# Substitutions in a minibinder for a NadR/Ttd14 AAA domain-containing protein

The starting design is a 72-residue minibinder that lays its second and third helices, and the loop between them, against a largely helical patch of the target, a NadR/Ttd14 AAA domain-containing protein from Verrucomicrobiae. Every structure and binding effect here is a computed prediction, not a measurement.

Target sequence: MVVMAAHDEGGDGMRRIVITGPESSGKTTLTLALAERFRLRYALEYARLYLEKYGPQYDCDLVHEIARGHLLYQQEQVPSTTSLALYDTDLQNYLVWCEVAFSRCEPWLRESAAAEQDHVYLVCTPDLPWEFDPLREARDDRGELFEKHLAAVRETGRDYQVISGNGPERLKLAAEAVMKFS

Starting design: SELVRVMAELAPRMPPEFRTFAQTHVKVGAERGGLSRSTKQLFLSMAEQELGDNPENRPLIERLRREIEARQ

Predicted complex (target, then binder):
């Protein structure tokens, strides 16, 4: 019998397929669709719902405290015995957030993101045509944010695949990627 | 601290979809010896919106508000 050597001996035997990308790129919808299709445990983006509904203006301390909560939330939502899980974002999201909003991040965030075990990425493009609004500039900003998310993922050296398109074609591409990374 | 204790009493009362967030930040606050002003304000806003209609929660929410204001 050939024993496959783990590349990360500190790992817990769980692979995490992380859905990431800029805001309004359909990450949550895709996470839920994949979880239903493959019957996987998942953790949704921890603080987005709360901040959109209750939040004051962001500052650096709040974002870092949310990042700490994000790790605890993932542990609660996905039992440690799970072998494959879906995450709606991970700490790379907070690194991008801190860079964009504050031009800095604390060393513990950078160290914690580097220590994350067995994350592979589906990086969503902002090409979902939800509600066309020619007066909005969100698409241009989302393109720049997409590049920042992709760069952050590439910097990790971890496996990833870009997920483009919309509707059934997008889900099919993402499902194939899940099967590839499984 | 009294702030963290009041938060710890409020967190389990949250609706399920917000309870984990609330309990997580009680833990963060206990481990770090405090929370930022922005995090405390977020927690208060959440408590007021989700729990404020129930009179049983009003004394704790008001105590939370006072603890946040006292640390200004």
């Amino acid at each position: 019998m050939v024993v496959m050597a783990a590349h990360d001996e500190g790992g817990d035997g769980m692979r995490r397929i992380v859905i990431t990308g800029p805001e309004s790129s359909g990450k949550t919808t895709l996470t839920l669709a994949l979880a239903e299709r493959f019957r996987l445990r998942y953790a949704l983006e921890y603080a987005r719902l709360y901040l959109e509904k209750y939040g004051p203006q962001y500052d650096c301390d709040l974002v870092h405290e949310i990042a700490r909560g994000h790790l605890l939330y993932q542990q609660e939502q996905v039992p440690s015995t799970t072998s494959l899980a879906l995450y709606d974002t991970d700490l790379q999201n907070y690194l991008v957030w801190c860079e964009v909003a504050f031009s800095r991040c604390e060393p513990w965030l950078r160290e914690s993101a580097a220590a994350e075990q067995d994350h592979v990425y589906l990086v969503c493009t902002p090409d979902l045509p939800w509600e066309f609004d020619p007066l909005r500039e969100a698409r241009d900003d989302r393109g720049e944010l997409f590049e920042k998310h992709l760069a952050a993922v590439r910097e990790t050296g971890r496996d990833y695949q870009v997920i483009s398109g919309n509707g059934p074609e997008r889900l099919k591409l993402a499902a194939e990627a899940v099967m590839k990374f499984s | 601290s009294e702030l963290v204790r009041v938060m710890a009493e409020l967190a389990p009362r949250m609706p399920p979809e917000f309870r984990t967030f609330a309990q997580t930040h009680v833990k963060v606050g206990a481990e770090r010896g405090g929370l930022s002003r922005s995090t405390k304000q977020l927690f208060l806003s959440m408590a007021e919106q989700e729990l404020g209609d129930n009179p049983e929660n009003r004394p704790l929410i008001e105590r939370l508000r006072r603890e946040i204001e006292a640390r200004q």

The binder's helix 2 runs across the target's Tyr46, Tyr50 and Tyr73 and on past Leu72 and Arg68. The loop meets the target's Asp61 and Glu65, and helix 3 covers its Leu51, Tyr54 and Leu62. Each trial modifies the best design so far, called the reference, and is compared with it.

## Trial 1: T24I

The binder's Thr24, in helix 2, sits against the target's Tyr46, Gly69 and Leu72. With isoleucine here, predicted affinity is higher, and T24I enters the reference. Ile24 keeps those neighbours and reaches Tyr73. Both side chains are beta-branched, but the larger, nonpolar one probably fills the space above Gly69 better.

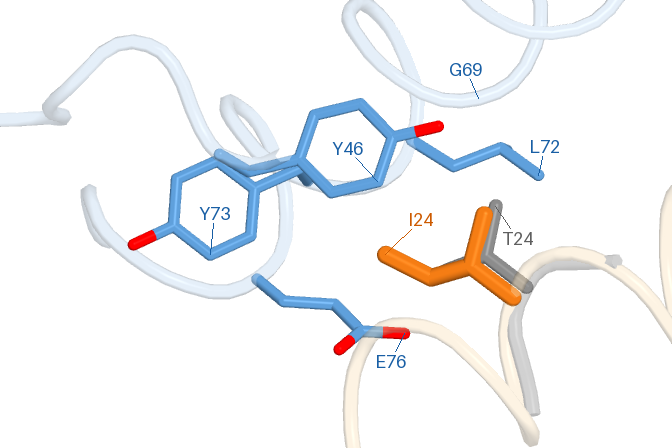
T24I with the target's Tyr46, Gly69, Leu72 and Tyr73; close-ups show the old side chain in gray, the new in orange and target residues in blue. Only one of the repeated predictions is pictured each time, with dashes for its possible hydrogen bonds; the text counts only contacts that most of the models share.

## Trial 2: F21H

Further back on helix 2, Phe21 rests on the target's Tyr46, Ala47 and Tyr50. Histidine ranks about the same, so phenylalanine stays. His21 touches the same residues, suggesting that a smaller, more polar ring can cover this surface adequately.

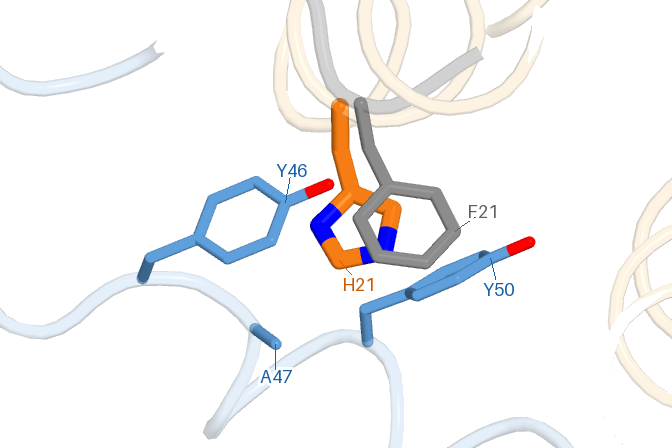
F21H beside the target's Tyr46, Ala47 and Tyr50.

## Trial 3: I24R

Arginine replaces Ile24, which contacts the target's Tyr46, Gly69, Leu72 and Tyr73. The variant is a far poorer predicted binder and is dropped. No reliable pose emerges, plausibly because a long, charged side chain cannot settle in this snug, nonpolar spot.

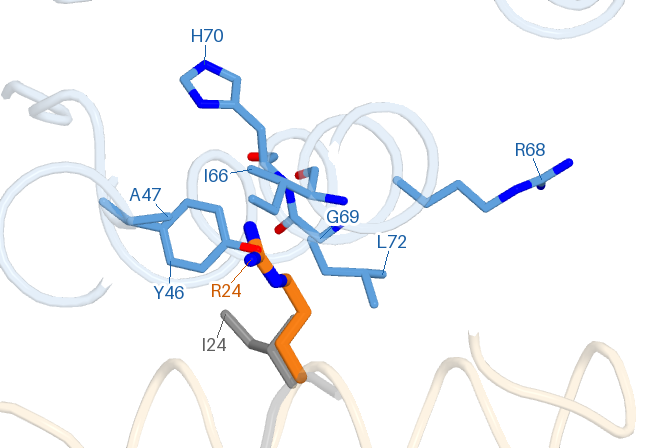
I24R, laid onto the earlier design's pose, near the target's Tyr46, Arg68, Gly69 and Leu72.

## Trial 4: R32D, F43Y and E50S

The binder's Arg32 lies against the target's like-charged Arg68, and Phe43 grazes the target's Tyr50. The binder's Glu50 forms a salt bridge with Lys53 and a hydrogen bond with Tyr54. Together, the substitutions are expected to hurt greatly, and none is kept. The model cannot place this binder with confidence. Serine is too short and uncharged to replace the Glu50 salt bridge, but no single change can be blamed.

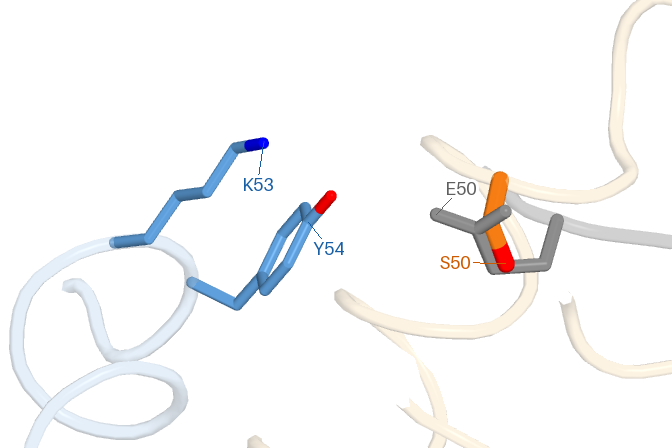
E50S with the target's Lys53 and Tyr54.

## Trial 5: L42F

In the reference, Leu42 of helix 3 nestles among the target's Tyr50, Tyr54 and Leu62. Phenylalanine ranks lower, so leucine remains. Phe42 adds contact with Leu51, while the binder's His25 loses its packing against Tyr46. The rigid ring may fit less well and shift the binder despite touching more of the target.

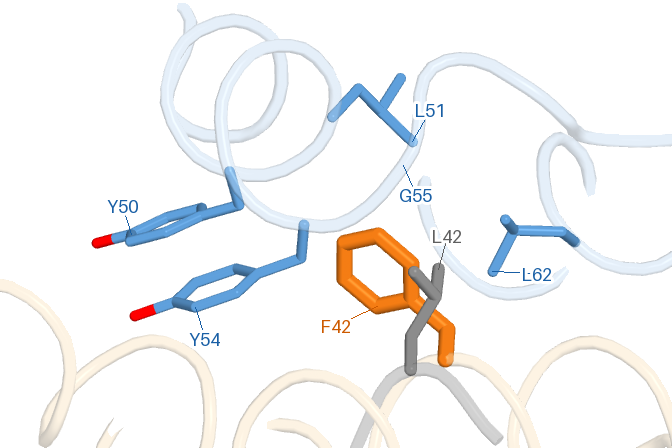
L42F among the target's Tyr50, Leu51, Tyr54 and Leu62.

## Trial 6: F18Y

Phe18, early in helix 2, leans on the target's Tyr50, Lys53 and Tyr54. Adding a hydroxyl leaves predicted affinity essentially unchanged, and the reference stands. Tyr18 only brushes Lys53, and contacts elsewhere come and go. The original ring's packing may therefore contribute little.

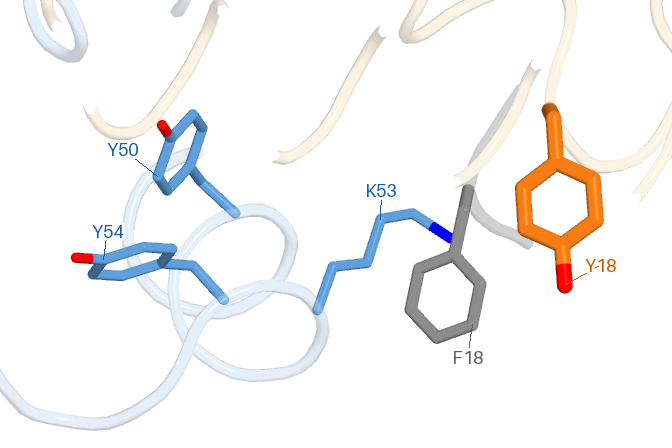
F18Y near the target's Tyr50, Lys53 and Tyr54.

## Trial 7: L42Q

Glutamine takes the place of Leu42 between the target's Tyr50, Tyr54 and Leu62. Predicted affinity is much lower, and the substitution is discarded. Gln42 hydrogen-bonds to Tyr50 and still touches Tyr54, but loses Leu62. That bond probably cannot repay the cost of putting an amide in a hydrophobic pocket.

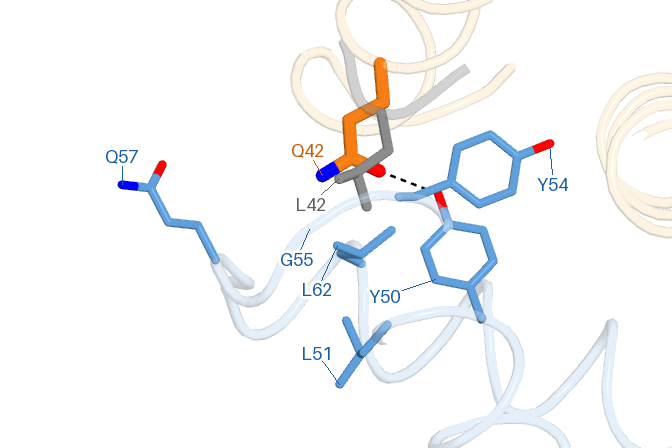
L42Q with the target's Tyr50, Leu51, Tyr54 and Leu62.

## Trial 8: R32K

Arg32, late in helix 2, presses against the target's Arg68, positive charge beside positive charge. Lysine gives a better predicted binder and is carried forward. Lys32 still touches Arg68 but also forms a salt bridge with Glu65. That pairing likely explains the gain, though packing also shifts around the binder's Phe21.

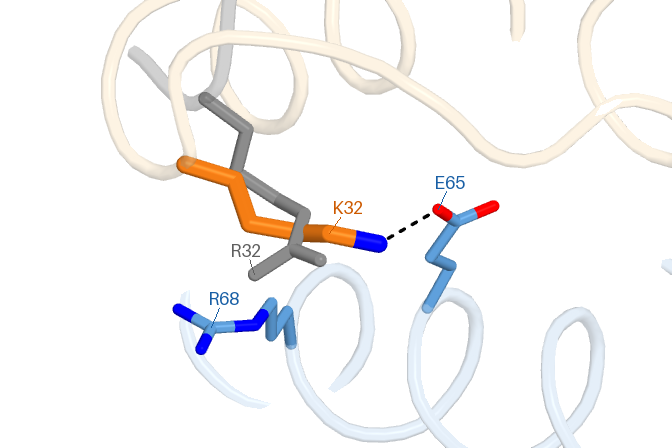
R32K beside the target's Glu65 and Arg68.

## Trial 9: S36K

The loop residue Ser36 touches the target's Asp61 and hydrogen-bonds to Glu65 through both backbone and side chain. Lysine here ranks far lower and is set aside. The variant has no dependable pose. Although the neighbours are acidic, a short hydroxyl side chain seems to matter more than a complementary charge.

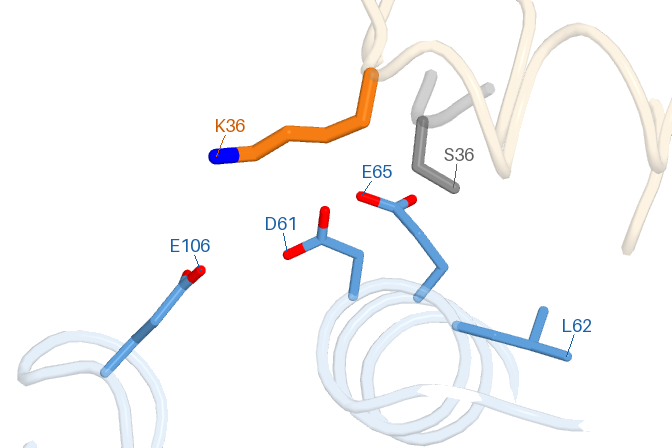
S36K near the target's Asp61, Leu62 and Glu65.

## Trial 10: H25W, V28W and L42W

Tryptophan replaces three binder residues. His25 contacts the target's Tyr50 and Tyr54, Val28 meets Glu65 and Arg68, and Leu42 lies among Tyr50, Tyr54 and Leu62. The set is expected to hurt severely, so the reference is unchanged. No convincing complex forms. Crowding by the large rings is likely, but their separate effects are unknown.

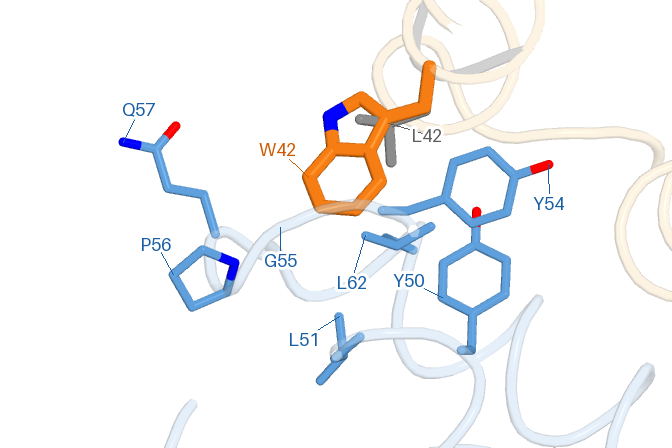
L42W, laid onto the earlier design's pose, among the target's Tyr50, Leu51, Tyr54 and Leu62.

## Trial 11: F18P

In the current reference, Phe18 rests only on the target's Lys53. The proline variant ranks higher and becomes the reference. Pro18 touches Tyr54, the binder's Glu17 regains a backbone hydrogen bond to Tyr50, and His25 returns to Tyr46, while Phe21 gives up some contacts. Proline is often tolerated in a helix's first turn and may steady the backbone here.

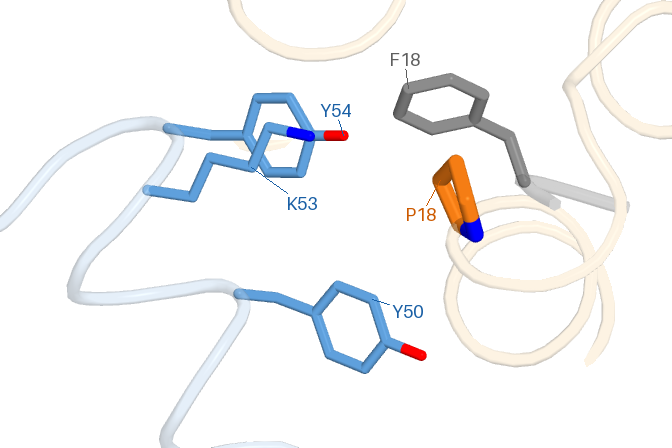
F18P near the target's Tyr50, Lys53 and Tyr54.

## Trial 12: F21V, L35K and S36Y

Phe21 covers the target's Tyr46, Ala47 and Tyr50. In the loop, Leu35 touches Glu65 and Ser36 hydrogen-bonds to it. Predicted affinity is far lower with these substitutions, and all are dropped. Val21 still reaches Tyr46 and Tyr50, Lys35 makes no stable contact, and Tyr36 meets Asp61 and Glu65 without serine's hydrogen bonds. Their loss is a plausible cause, consistent with S36K, but is not isolated here.

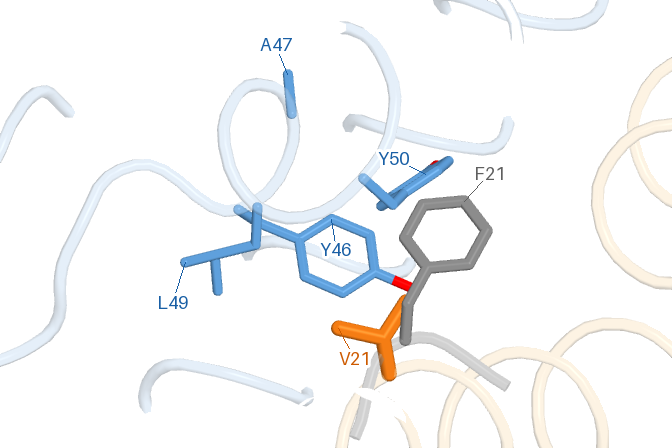
F21V with the target's Tyr46, Ala47, Leu49 and Tyr50.

## Trial 13: K32D

This substitution reverses the charge of Lys32, which pairs with the target's Glu65 and lies close to Arg68. The result is a poorer predicted binder, so lysine stays. Asp32 makes only glancing contact with Arg68 and loses the salt bridge. It is probably too short to exploit the arginine, and Glu65 may repel it.

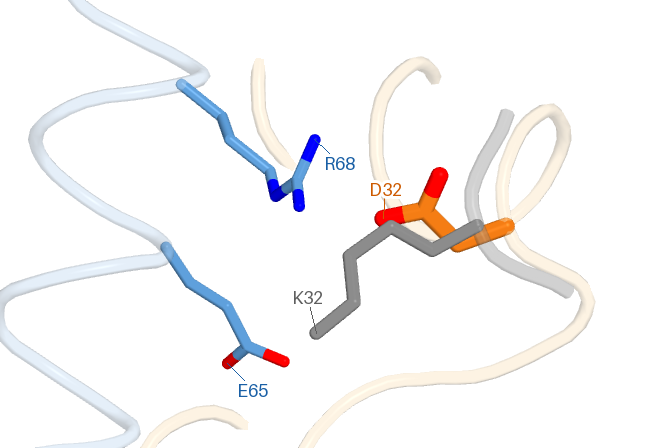
K32D beside the target's Glu65 and Arg68.

## Trial 14: F21L

Leucine replaces the Phe21 ring over the target's Tyr46, Ala47 and Tyr50. The variant ranks level with the reference and is not adopted. Leu21 keeps Tyr46 and trades the others for Leu49 and Tyr73, suggesting that this position does not require an aromatic ring.

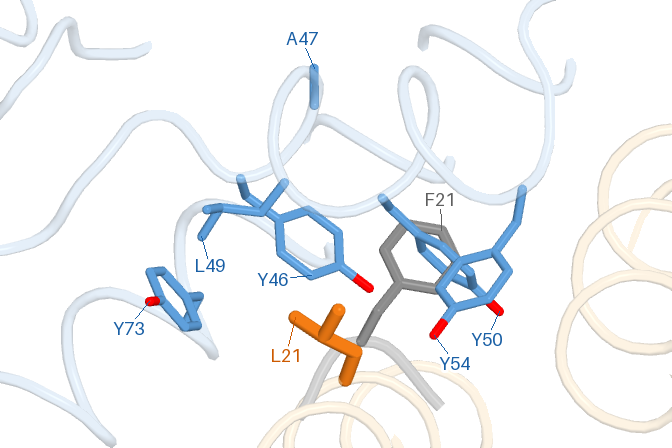
F21L near the target's Tyr46, Leu49, Tyr50 and Tyr73.

## Trial 15: F21L, E31Q and T39S

Phe21 again starts on the target's Tyr46, Ala47 and Tyr50. The binder's Glu31 touches Leu72, while Thr39 contacts Leu62 and hydrogen-bonds to Glu65. The combination is expected to help, and all three substitutions join the reference.

Leu21 lies against Tyr46, Leu49 and Tyr50, with a backbone hydrogen bond to Tyr46. Gln31 scarcely reaches Leu72, Ser39 keeps the bond to Glu65, and the binder's His25 gains one to Tyr50. Since F21L alone was neutral, the gain presumably needs at least one of the other changes, but the contacts do not reveal which.

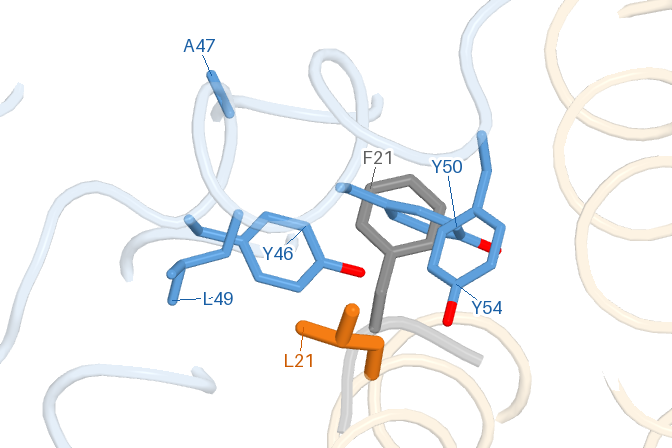
F21L, in the combined variant, with the target's Tyr46, Leu49 and Tyr50.

## Trial 16: L42Y

Leu42 now sits among the target's Tyr50, Leu51, Tyr54 and Pro56. Tyrosine ranks much lower, and leucine is retained. Tyr42 hydrogen-bonds to the backbone of Gln57 and reaches Leu62, but loses Leu51 and Pro56. The binder's Ser45 also loses its bond to the Tyr54 backbone. As with phenylalanine, the ring probably disturbs the fit.

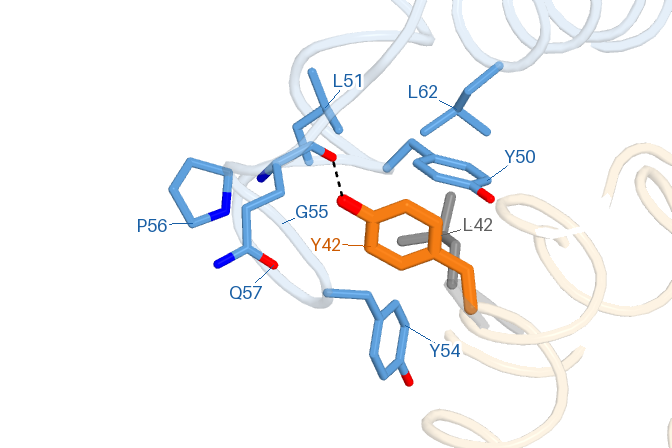
L42Y among the target's Tyr50, Leu51, Tyr54, Pro56, Gln57 and Leu62.

## The final design

The best design comes from trial 15 and carries F18P, F21L, T24I, E31Q, R32K and T39S. It is a far better predicted binder than the start, with a confidently modelled interface.

Final design: SELVRVMAELAPRMPPEPRTLAQIHVKVGAQKGGLSRSSKQLFLSMAEQELGDNPENRPLIERLRREIEARQ

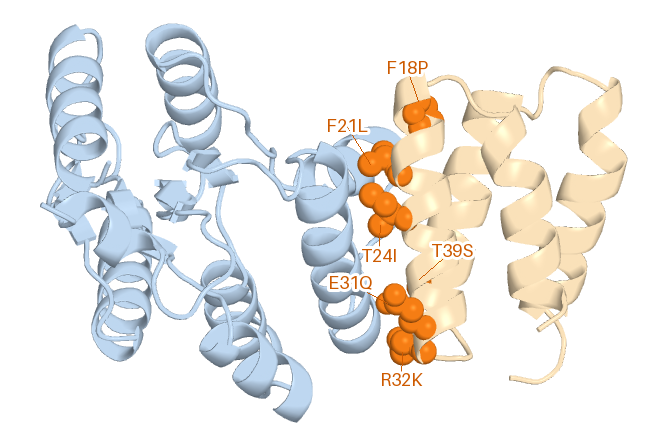
The final complex, with the target in pale blue, the binder in pale orange and side chains that differ from the start as orange spheres.

## What this target wants from a binder

The predictions favor medium-sized aliphatic side chains at two binder positions: isoleucine at 24, over the target's Gly69 between Tyr46 and Leu72, and leucine at 42, against Tyr50 and Tyr54. Position 21 is more forgiving, accepting phenylalanine, histidine or leucine, and proline suits position 18.

Around the target's Glu65, they favor lysine at 32 for a salt bridge and serine at 36 for hydrogen bonds, with a further hydroxyl at 39. The binder's His25 bonds to Tyr50 and its Glu50 to Lys53 and Tyr54, though neither is tested alone.

The substitutions to avoid, by these predictions, are arginine at 24, aspartate at 32, long or bulky side chains at 36, and aromatic or polar ones at 42, where even a new hydrogen bond does not make up for losing leucine.